Biochemist: The target is ribonuclease H from Sporisorium, with this sequence: MRSFDEYDIRPITYRKYIFVYCDGSCFHNGKPWARAGYGVFFPDPELEHLTGAERLDGDPQTNNRAKIMALIRSAVLAPKDGRQVVIFSDSQYAMNCVGQWLDKWRCNGWRNAKGRVVANQDLIERLDDALSEHCRRPVLQYIESHAYNQGNDIADQLAKEACDKDY

The starting minibinder is: GYYLNIYLVEYPDGSYYVVVEEEYKKGGEYVSDILVIFPFYSDRKLSEDEIIEIAKEEIKKAQ

Predicted structure:
């Protein structure tokens, strides 16, 4: 990292962003009776009505699918008014899927390094589509889970509450 | 040179987000990369110097 004395620090200014936290959770992950859900939290009080929790629809019910769906819903719900959207997630897997691995998979027919069919293609493609609908593509920002981040804690709690919801 | 650009996003409930970008010249053009984004809660208004020091600490954590 550069030393701080190598920088010229410009005067602090204001810029409009949309921030959103999301998380997915899955009770009994890996079992036939697993129940997954996801939560989306907007810290801006003017966007509080968009904060919510939803049960993951469909099979398989997994933690990774819930975390991808959390990103999809964040991108769908966030206003498309030209502001830079930043989506915080603790799922490096989901971020890698859409940020690093997607282009390769599209070129190789969705096969992993071992030649097996990649899981979650359906949701990974939906996530890329949702991100692409913004004039400025949302920035996906990694945060550590359970590292005393209030926004992530709220999204995590929403995700856990959603796991018990019925349709 | 290299620049640090610090942007504030302030909400009515007294919470802030701080976005810190590194700006530098690459291939004849200026580019910006986000170094950190963090929320901050304060019941008092912080000076620019206080915000800069918090930003430096957050950059150290992320590195």
């Amino acid at each position: 990292m550069r030393s701080f004395d190598e920088y010229d620090i410009r005067p602090i200014t204001y810029r409009k962003y949309i921030f959103v936290y999301c998380d997915g959770s899955c009770f009994h992950n890996g079992k036939p009776w697993a129940r997954a859900g996801y939560g989306v939290f907007f810290p801006d009080p003017e966007l509080e009505h968009l904060t919510g929790a939803e049960r993951l629809d469909g099979d398989p019910q997994t933690n990774n699918r819930a975390k991808i769906m959390a990103l999809i819903r964040s991108a769908v719900l966030a206003p498309k008014d030209g502001r830079q959207v930043v989506i915080f997630s603790d799922s490096q897997y989901a971020m890698n899927c859409v940020g690093q691995w997607l282009d390769k998979w599209r070129c190789n027919g969705w096969r992993n390094a071992k030649g097996r069919v990649v899981a979650n293609q359906d949701l990974i493609e939906r996530l890329d589509d949702a991100l692409s609908e913004h004039c400025r593509r949302p920035v996906l920002q990694y945060i550590e889970s359970h590292a005393y981040n209030q926004g992530n804690d709220i999204a995590d709690q929403l995700a856990k509450e959603a796991c018990d919801k019925d349709y | 040179g290299y620049y640090l650009n610090i942007y504030l996003v302030e909400y009515p409930d007294g919470s802030y987000y701080v976005v810190v970008e590194e700006e530098y010249k690459k291939g004849g053009e200026y580019v910006s990369d986000i170094l950190v984004i963090f929320p901050f809660y304060s019941d008092r208004k912080l000076s620019e110097d206080e915000i800069i020091e918090i930003a430096k600490e957050e950059i150290k954590k992320a590195q």

Structural biologist: All the structures and binding outcomes here are computer predictions, not measurements.

Biochemist: Should binder Tyr17 to Gly go into the affinity-maturation round?

Structural biologist: It's optional; predicted binding seems unaffected. The tyrosine lies against target Phe19, Tyr21, Pro43 and Phe88 and hydrogen-bonds to Tyr21, whereas glycine only grazes Phe19. Binder Ile37 picks up target Val139 and Gln141, which may compensate, but the contacts don't fully explain why losing a whole ring costs so little. The starting design remains our template, the one we build on.

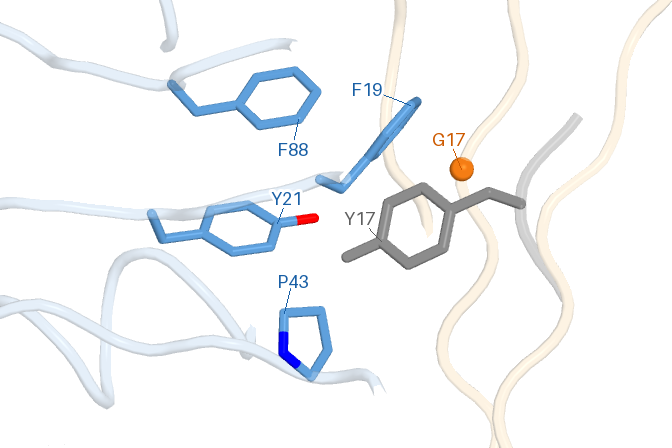
Binder Tyr17 to Gly, with the old side chain in gray, the new residue in orange, and target Phe19, Tyr21, Pro43 and Phe88 in blue. Here and below, any dashes link polar atoms that lie close in one sampled model; the text goes by what most predictions agree on, which may be fewer bonds.

Biochemist: What verdict would you give Tyr11 to Asp together with Glu22 to Met?

Structural biologist: Unfavourable; predicted binding falls steeply, and the binder can't be placed reliably. In the template, Tyr11 rests on target Pro43, Asp44 and Pro45, while Glu22 forms a salt bridge with target Arg2 and a hydrogen bond with target Tyr7. Aspartate might be repelled by Asp44, and methionine cannot keep the salt bridge, so either could be responsible.

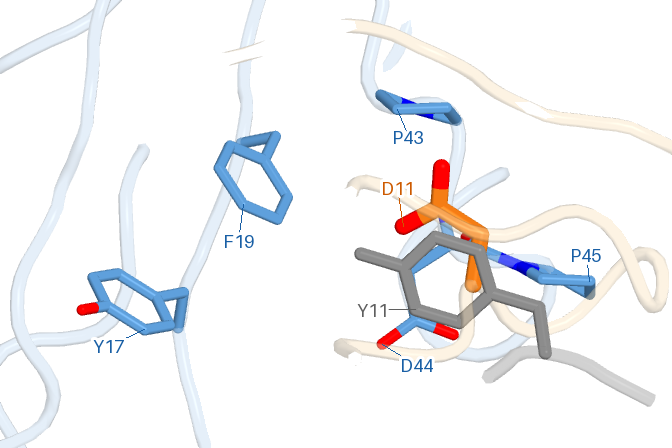
Binder Tyr11 to Asp, overlaid on the template's pose, with target Pro43, Asp44 and Pro45.

Biochemist: Is the design with Tyr41 to Lys and Ile54 to Arg predicted to be the better binder?

Structural biologist: Yes, predicted better, and it becomes the template. Lys41 hydrogen-bonds to target Gln150, as the tyrosine does, and neither residue at binder position 54, in the helix, has a lasting target contact. Elsewhere, binder Leu4 reaches target Phe4 and binder Glu48 bonds to target Tyr14, though a salt bridge to target Arg15 goes. The benefit may be indirect, and I can't credit either mutation alone.

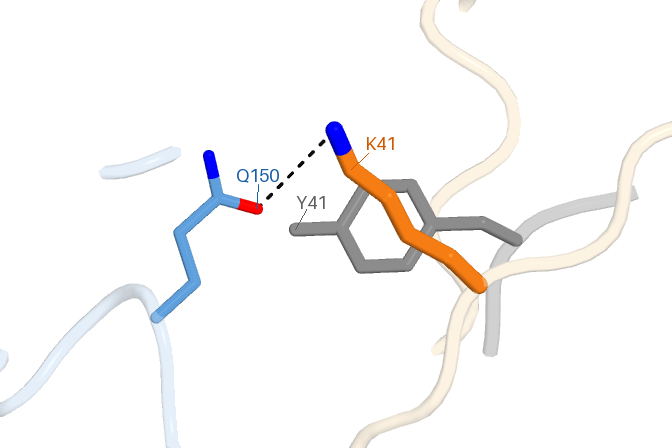
Binder Tyr41 to Lys beside target Gln150.

Biochemist: Do Tyr11 to Lys and Ile51 to Met compromise binding relative to this template?

Structural biologist: Yes, predicted binding suffers badly. Lys11, in the first strand, loses the ring's hold on the target's Pro43 to Pro45 loop, while Met51 still touches target Ile12, as isoleucine does. The lost loop contact is the likelier cause, though the pair doesn't isolate it.

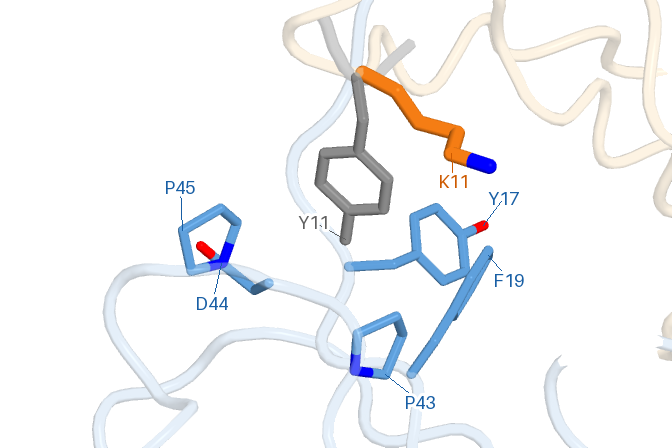
Binder Tyr11 to Lys with target Pro43, Asp44 and Pro45.

Biochemist: Should Lys41 to Leu go into the maturation round?

Structural biologist: It's optional; binding is predicted to hold steady. Leucine gives up the hydrogen bond to target Gln150 and finds no stable partner in its place. That suggests the bond contributes little, as often happens when water can serve the same polar groups. The template keeps Lys41.

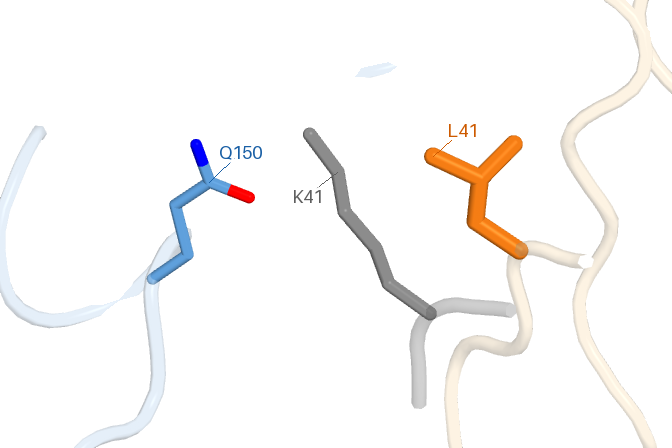
Binder Lys41 to Leu beside target Gln150.

Biochemist: What's your verdict on Tyr3 to Glu?

Structural biologist: Neutral; computed binding is flat. The tyrosine lies against target Asp8 and Arg10. Glutamate forms a salt bridge with Arg10, but binder Glu23 loses its own bridge to that arginine, so one charge pair seems simply to replace another.

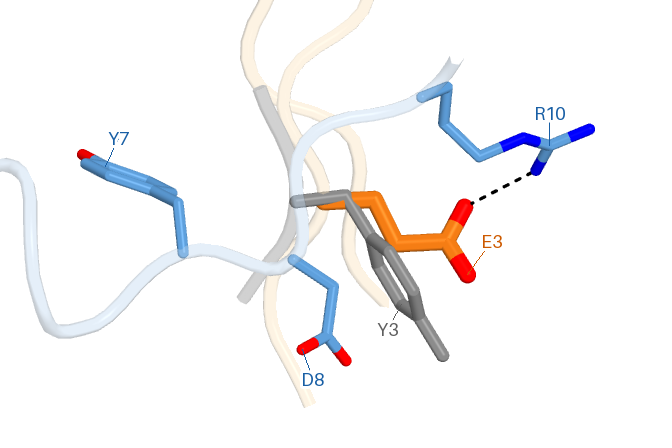
Binder Tyr3 to Glu with target Tyr7, Asp8 and Arg10.

Biochemist: Is the Pro39 to Ala design predicted to be the better binder?

Structural biologist: Yes, predicted better, so Ala39 joins the template. Both residues only brush target Tyr21, and the contacts don't explain the gain. The position is in the binder's third strand, where proline restricts the backbone and lacks an amide hydrogen, so alanine may let the sheet form more comfortably.

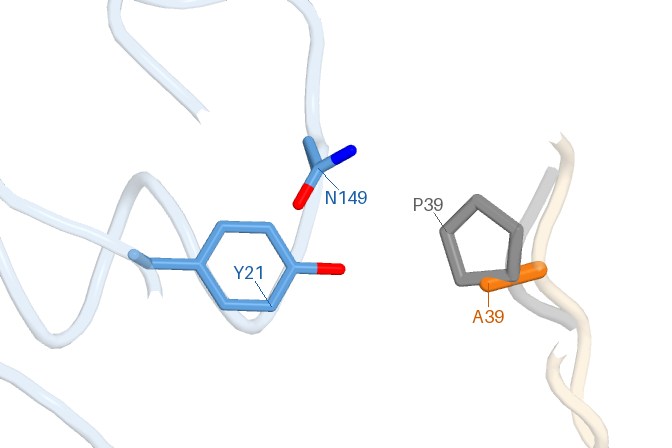
Binder Pro39 to Ala near target Tyr21 and Asn149.

Biochemist: Does Val9 to Asn compromise binding?

Structural biologist: No, it's a large predicted improvement, and this design becomes the template. Valine, in the first strand, offers only a nonpolar contact with target Phe19. Asparagine keeps that contact and adds hydrogen bonds to the backbone of target Arg15 and Tyr17. Its amide can both donate and accept, which probably lets it extend the backbone pairing that already joins this strand to the target.

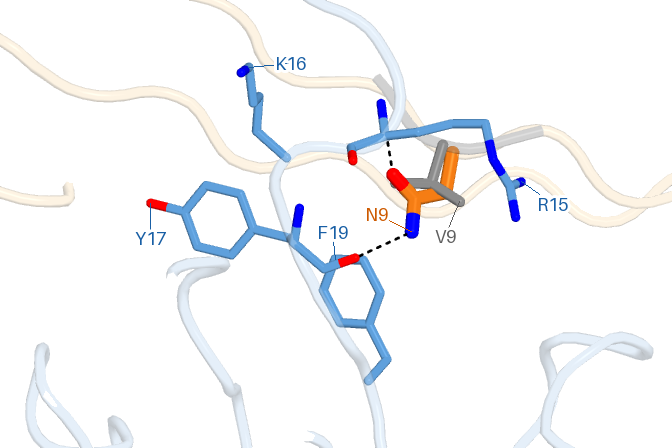
Binder Val9 to Asn with target Arg15, Lys16, Tyr17 and Phe19.

Biochemist: Would you put Ile52 to Met into the maturation round?

Structural biologist: It's optional; modelled binding seems unchanged. From the helix, isoleucine touches target Ile9, and the longer methionine reaches target Ile12 too. Its greater flexibility may offset the extra contact. Ile52 stays.

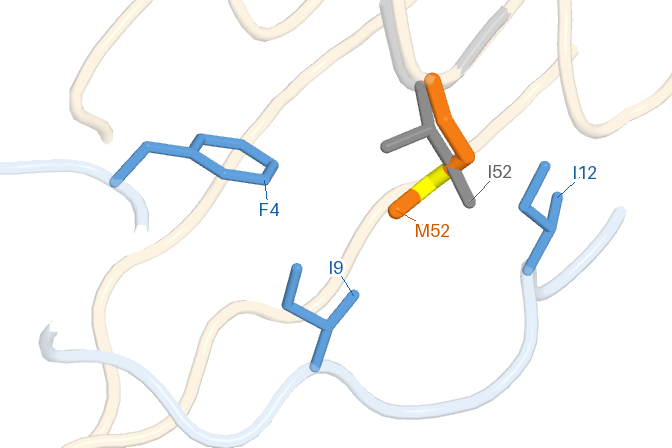
Binder Ile52 to Met with target Phe4, Ile9 and Ile12.

Biochemist: How would you judge Asn9 to Asp with Ile37 to Pro?

Structural biologist: Unfavourable; predicted binding drops sharply. Aspartate keeps the bond to the backbone of target Arg15, but loses the one to target Tyr17 and puts a negative charge near target Asp44. Pro37 loses isoleucine's contact with target Phe88 and may distort the third strand. Either mutation, or both, could do the damage.

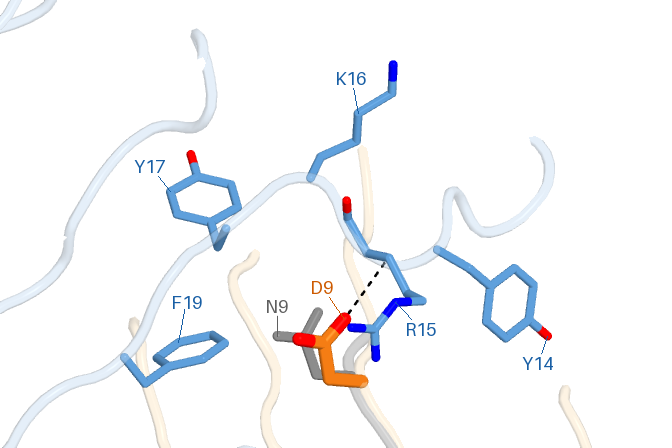
Binder Asn9 to Asp with target Arg15, Tyr17 and Phe19.

Biochemist: Is Tyr11 to Lys with Glu23 to Asp predicted to bind better?

Structural biologist: No, predicted far worse. Lys11 forms a salt bridge with target Asp44 but leaves both flanking prolines, and binder Tyr17 loses its hydrogen bond to target Tyr21. Asp23 preserves the bridge to target Arg10, so I suspect position 11, where a charge pair may be a poor substitute for a ring lying on prolines.

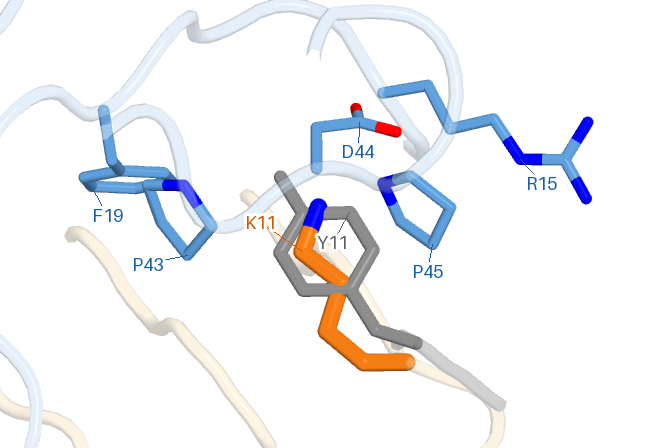
Binder Tyr11 to Lys with target Arg15, Phe19, Pro43, Asp44 and Pro45.

Biochemist: Does Leu4 to Val compromise binding relative to the template?

Structural biologist: No, it's predicted to match it. Valine nestles against the same target residues, Phe4, Tyr7 and Ile9, and keeps the backbone hydrogen bonds to target Asp8 and Arg10. A smaller hydrophobic side chain apparently suffices, though the template retains Leu4.

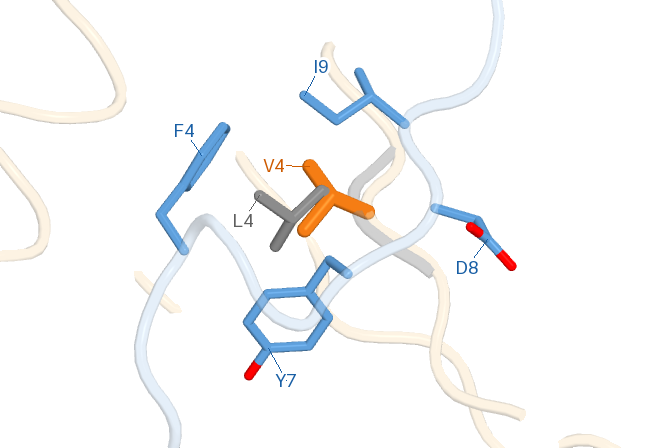
Binder Leu4 to Val with target Phe4, Tyr7, Asp8 and Ile9.

Biochemist: Should Ile52 to Leu go into the round?

Structural biologist: It's optional; expected binding is about the same. Leucine only skims target Phe4 and Ile9, where isoleucine sits firmly against Ile9. Taken with the methionine result, this suggests the exact fit here matters little, and Ile52 again stays.

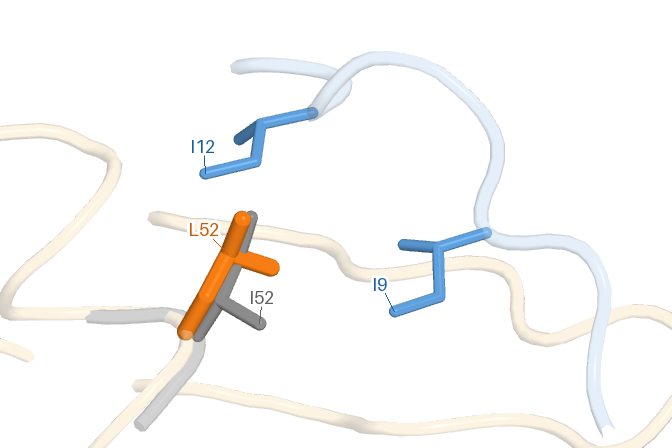
Binder Ile52 to Leu with target Ile9 and Ile12.

Biochemist: What verdict would you give Asn9 to Tyr with Tyr11 to Asn?

Structural biologist: Unfavourable; computed binding goes down a long way. Tyr9 hydrogen-bonds to the backbone of target Arg15, Lys16 and Tyr17 and touches target Phe19, while Asn11 hardly reaches the target's Pro43 to Pro45 loop. The bulky ring at position 9 may strain the fit, or the weakened loop contact may matter; the contacts don't settle it.

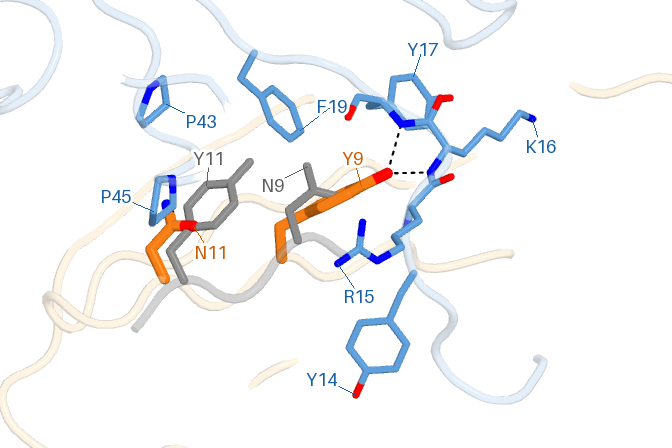
Binder Asn9 to Tyr and Tyr11 to Asn with target Arg15, Lys16, Tyr17, Phe19, Pro43 and Pro45.

Biochemist: Is the Asn5 to Phe design predicted to be the better binder?

Structural biologist: No, predicted comparable, so it isn't carried forward. Asparagine scarcely meets target Arg10 in the template, whereas phenylalanine lies against it. Aromatic rings suit arginine, but binder Glu23 loses its salt bridge to Arg10, which may cancel any gain.

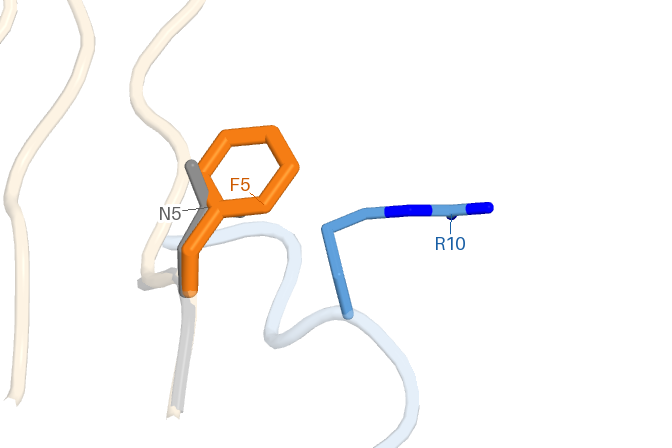
Binder Asn5 to Phe beside target Arg10.

Biochemist: Does Ile59 to Leu compromise binding?

Structural biologist: No, the prediction is level with the template, which keeps Ile59. Leucine, late in the helix, lets go of target Met1 but still covers target Phe4, probably the more useful of the two hydrophobic contacts.

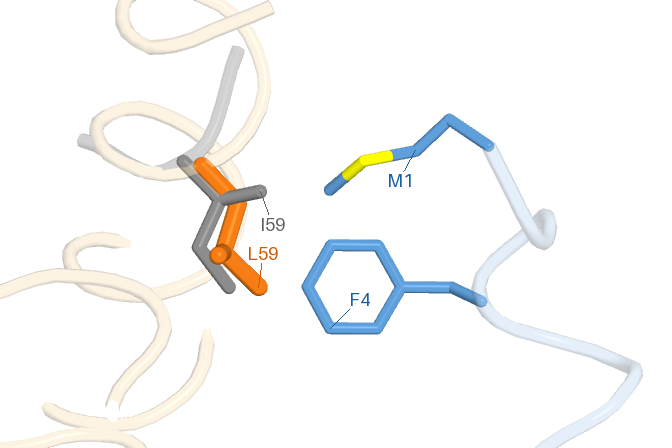
Binder Ile59 to Leu with target Met1 and Phe4.

Biochemist: Does Tyr2 to Gly belong in the maturation round?

Structural biologist: It's optional; predicted binding hardly moves. The ring's contacts with target Arg2 and Tyr7 vanish, but glycine keeps the backbone bond to target Asp8 and adds one to target Glu6. At this end of the binder, the backbone may matter more than the side chain. Tyr2 remains.

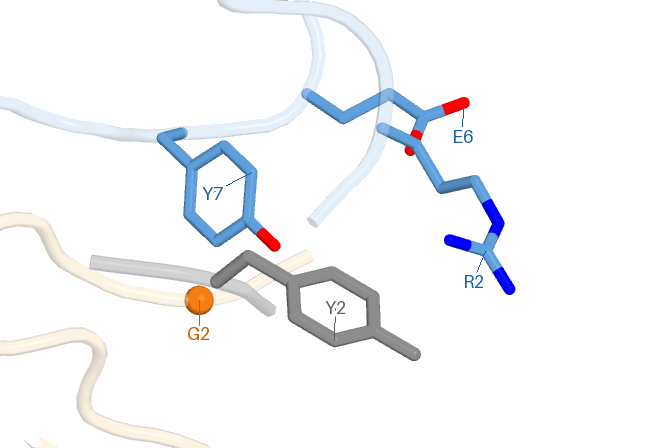
Binder Tyr2 to Gly with target Arg2, Glu6 and Tyr7.

Biochemist: What's the verdict on binder Tyr17 to Phe?

Structural biologist: Neutral; modelled binding is flat, and the template is unchanged. Phenylalanine keeps the contacts with target Phe19, Tyr21, Pro43 and Phe88, losing only the hydrogen bond to Tyr21. The hydroxyl looks dispensable, which agrees with the glycine result.

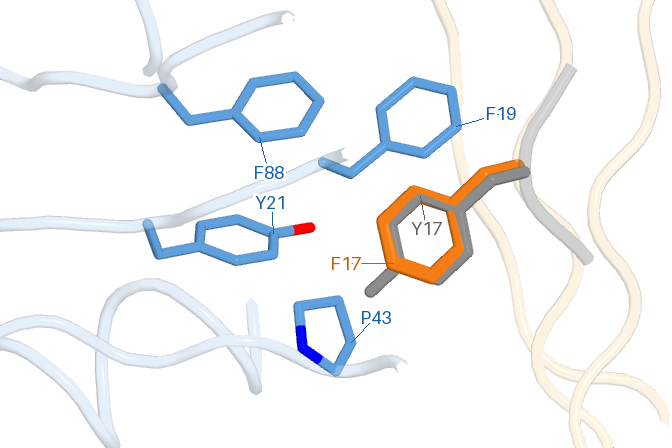
Binder Tyr17 to Phe with target Phe19, Tyr21, Pro43 and Phe88.

Biochemist: Is Tyr11 to Asn with Lys60 to Met predicted to bind better?

Structural biologist: No, predicted comparable, so neither is kept. Asn11 only grazes the target loop that tyrosine rests on, while Met60 keeps lysine's contact with target Phe4 and adds target Met1. Methionine may compensate, or an uncharged residue may simply be tolerated at position 11. This makes Tyr9 the stronger suspect in the earlier Asn11 design, and suggests that charge at position 11 may hurt more than losing the ring.

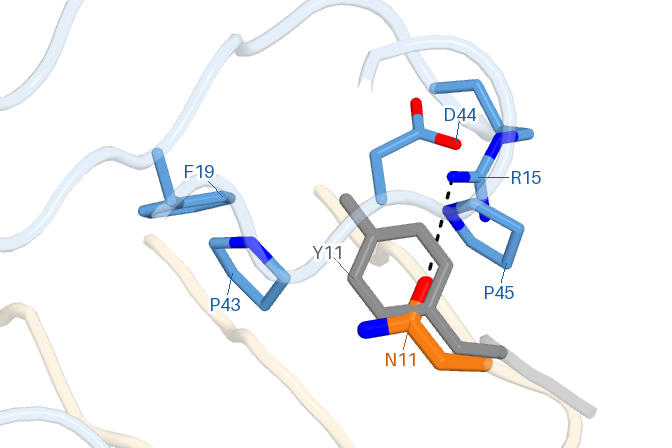
Binder Tyr11 to Asn with target Arg15, Pro43, Asp44 and Pro45.

Biochemist: Which design comes out best overall?

Structural biologist: The one carrying Val9 to Asn, Pro39 to Ala, Tyr41 to Lys and Ile54 to Arg. It is predicted to bind far better than the start, with a confidently modelled interface. Its sequence is: GYYLNIYLNEYPDGSYYVVVEEEYKKGGEYVSDILVIFAFKSDRKLSEDEIIERAKEEIKKAQ

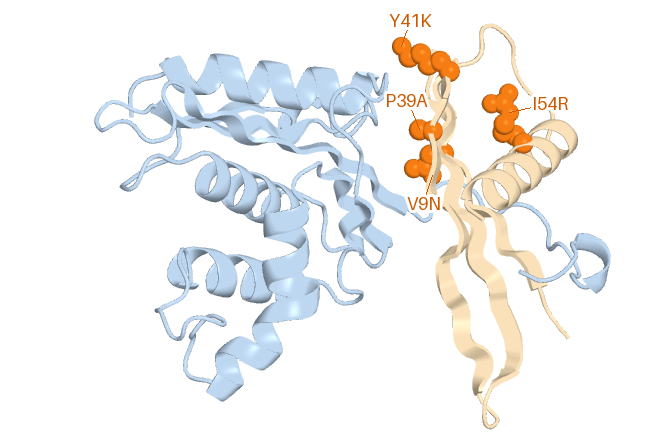
The final complex, with the target in pale blue, the binder in pale orange and the side chains that differ from the start as orange spheres.

Biochemist: So what does this target want from a binder?

Structural biologist: The predictions favor a binder whose residues 2, 4, 6 and 8 pair backbone to backbone with the target between Asp8 and Arg15. Asparagine at binder position 9 continues that bonding and gives the largest predicted gain. Next comes an uncharged residue at position 11, with tyrosine covering target Pro43 to Pro45 most fully, and alanine is preferred to proline at position 39.

Hydrophobic side chains complete the modelled interface: binder positions 4, 52 and 59 around target Phe4 and Ile9, positions 6, 8 and 51 on target Ile12, and position 37 on target Val86 and Phe88. Binder Glu22 and Glu23 pair with target Arg2 and Arg10, and offering Arg10 another partner brings no predicted benefit. Binder positions 2, 17 and 41 appear forgiving.

The predictions argue against a charge at position 11, aspartate or a bulky ring at 9, proline in the third strand and possibly losing Glu22. Apart from the proline at 39, those warnings are inferred from paired mutations, with the one on position 11 best supported.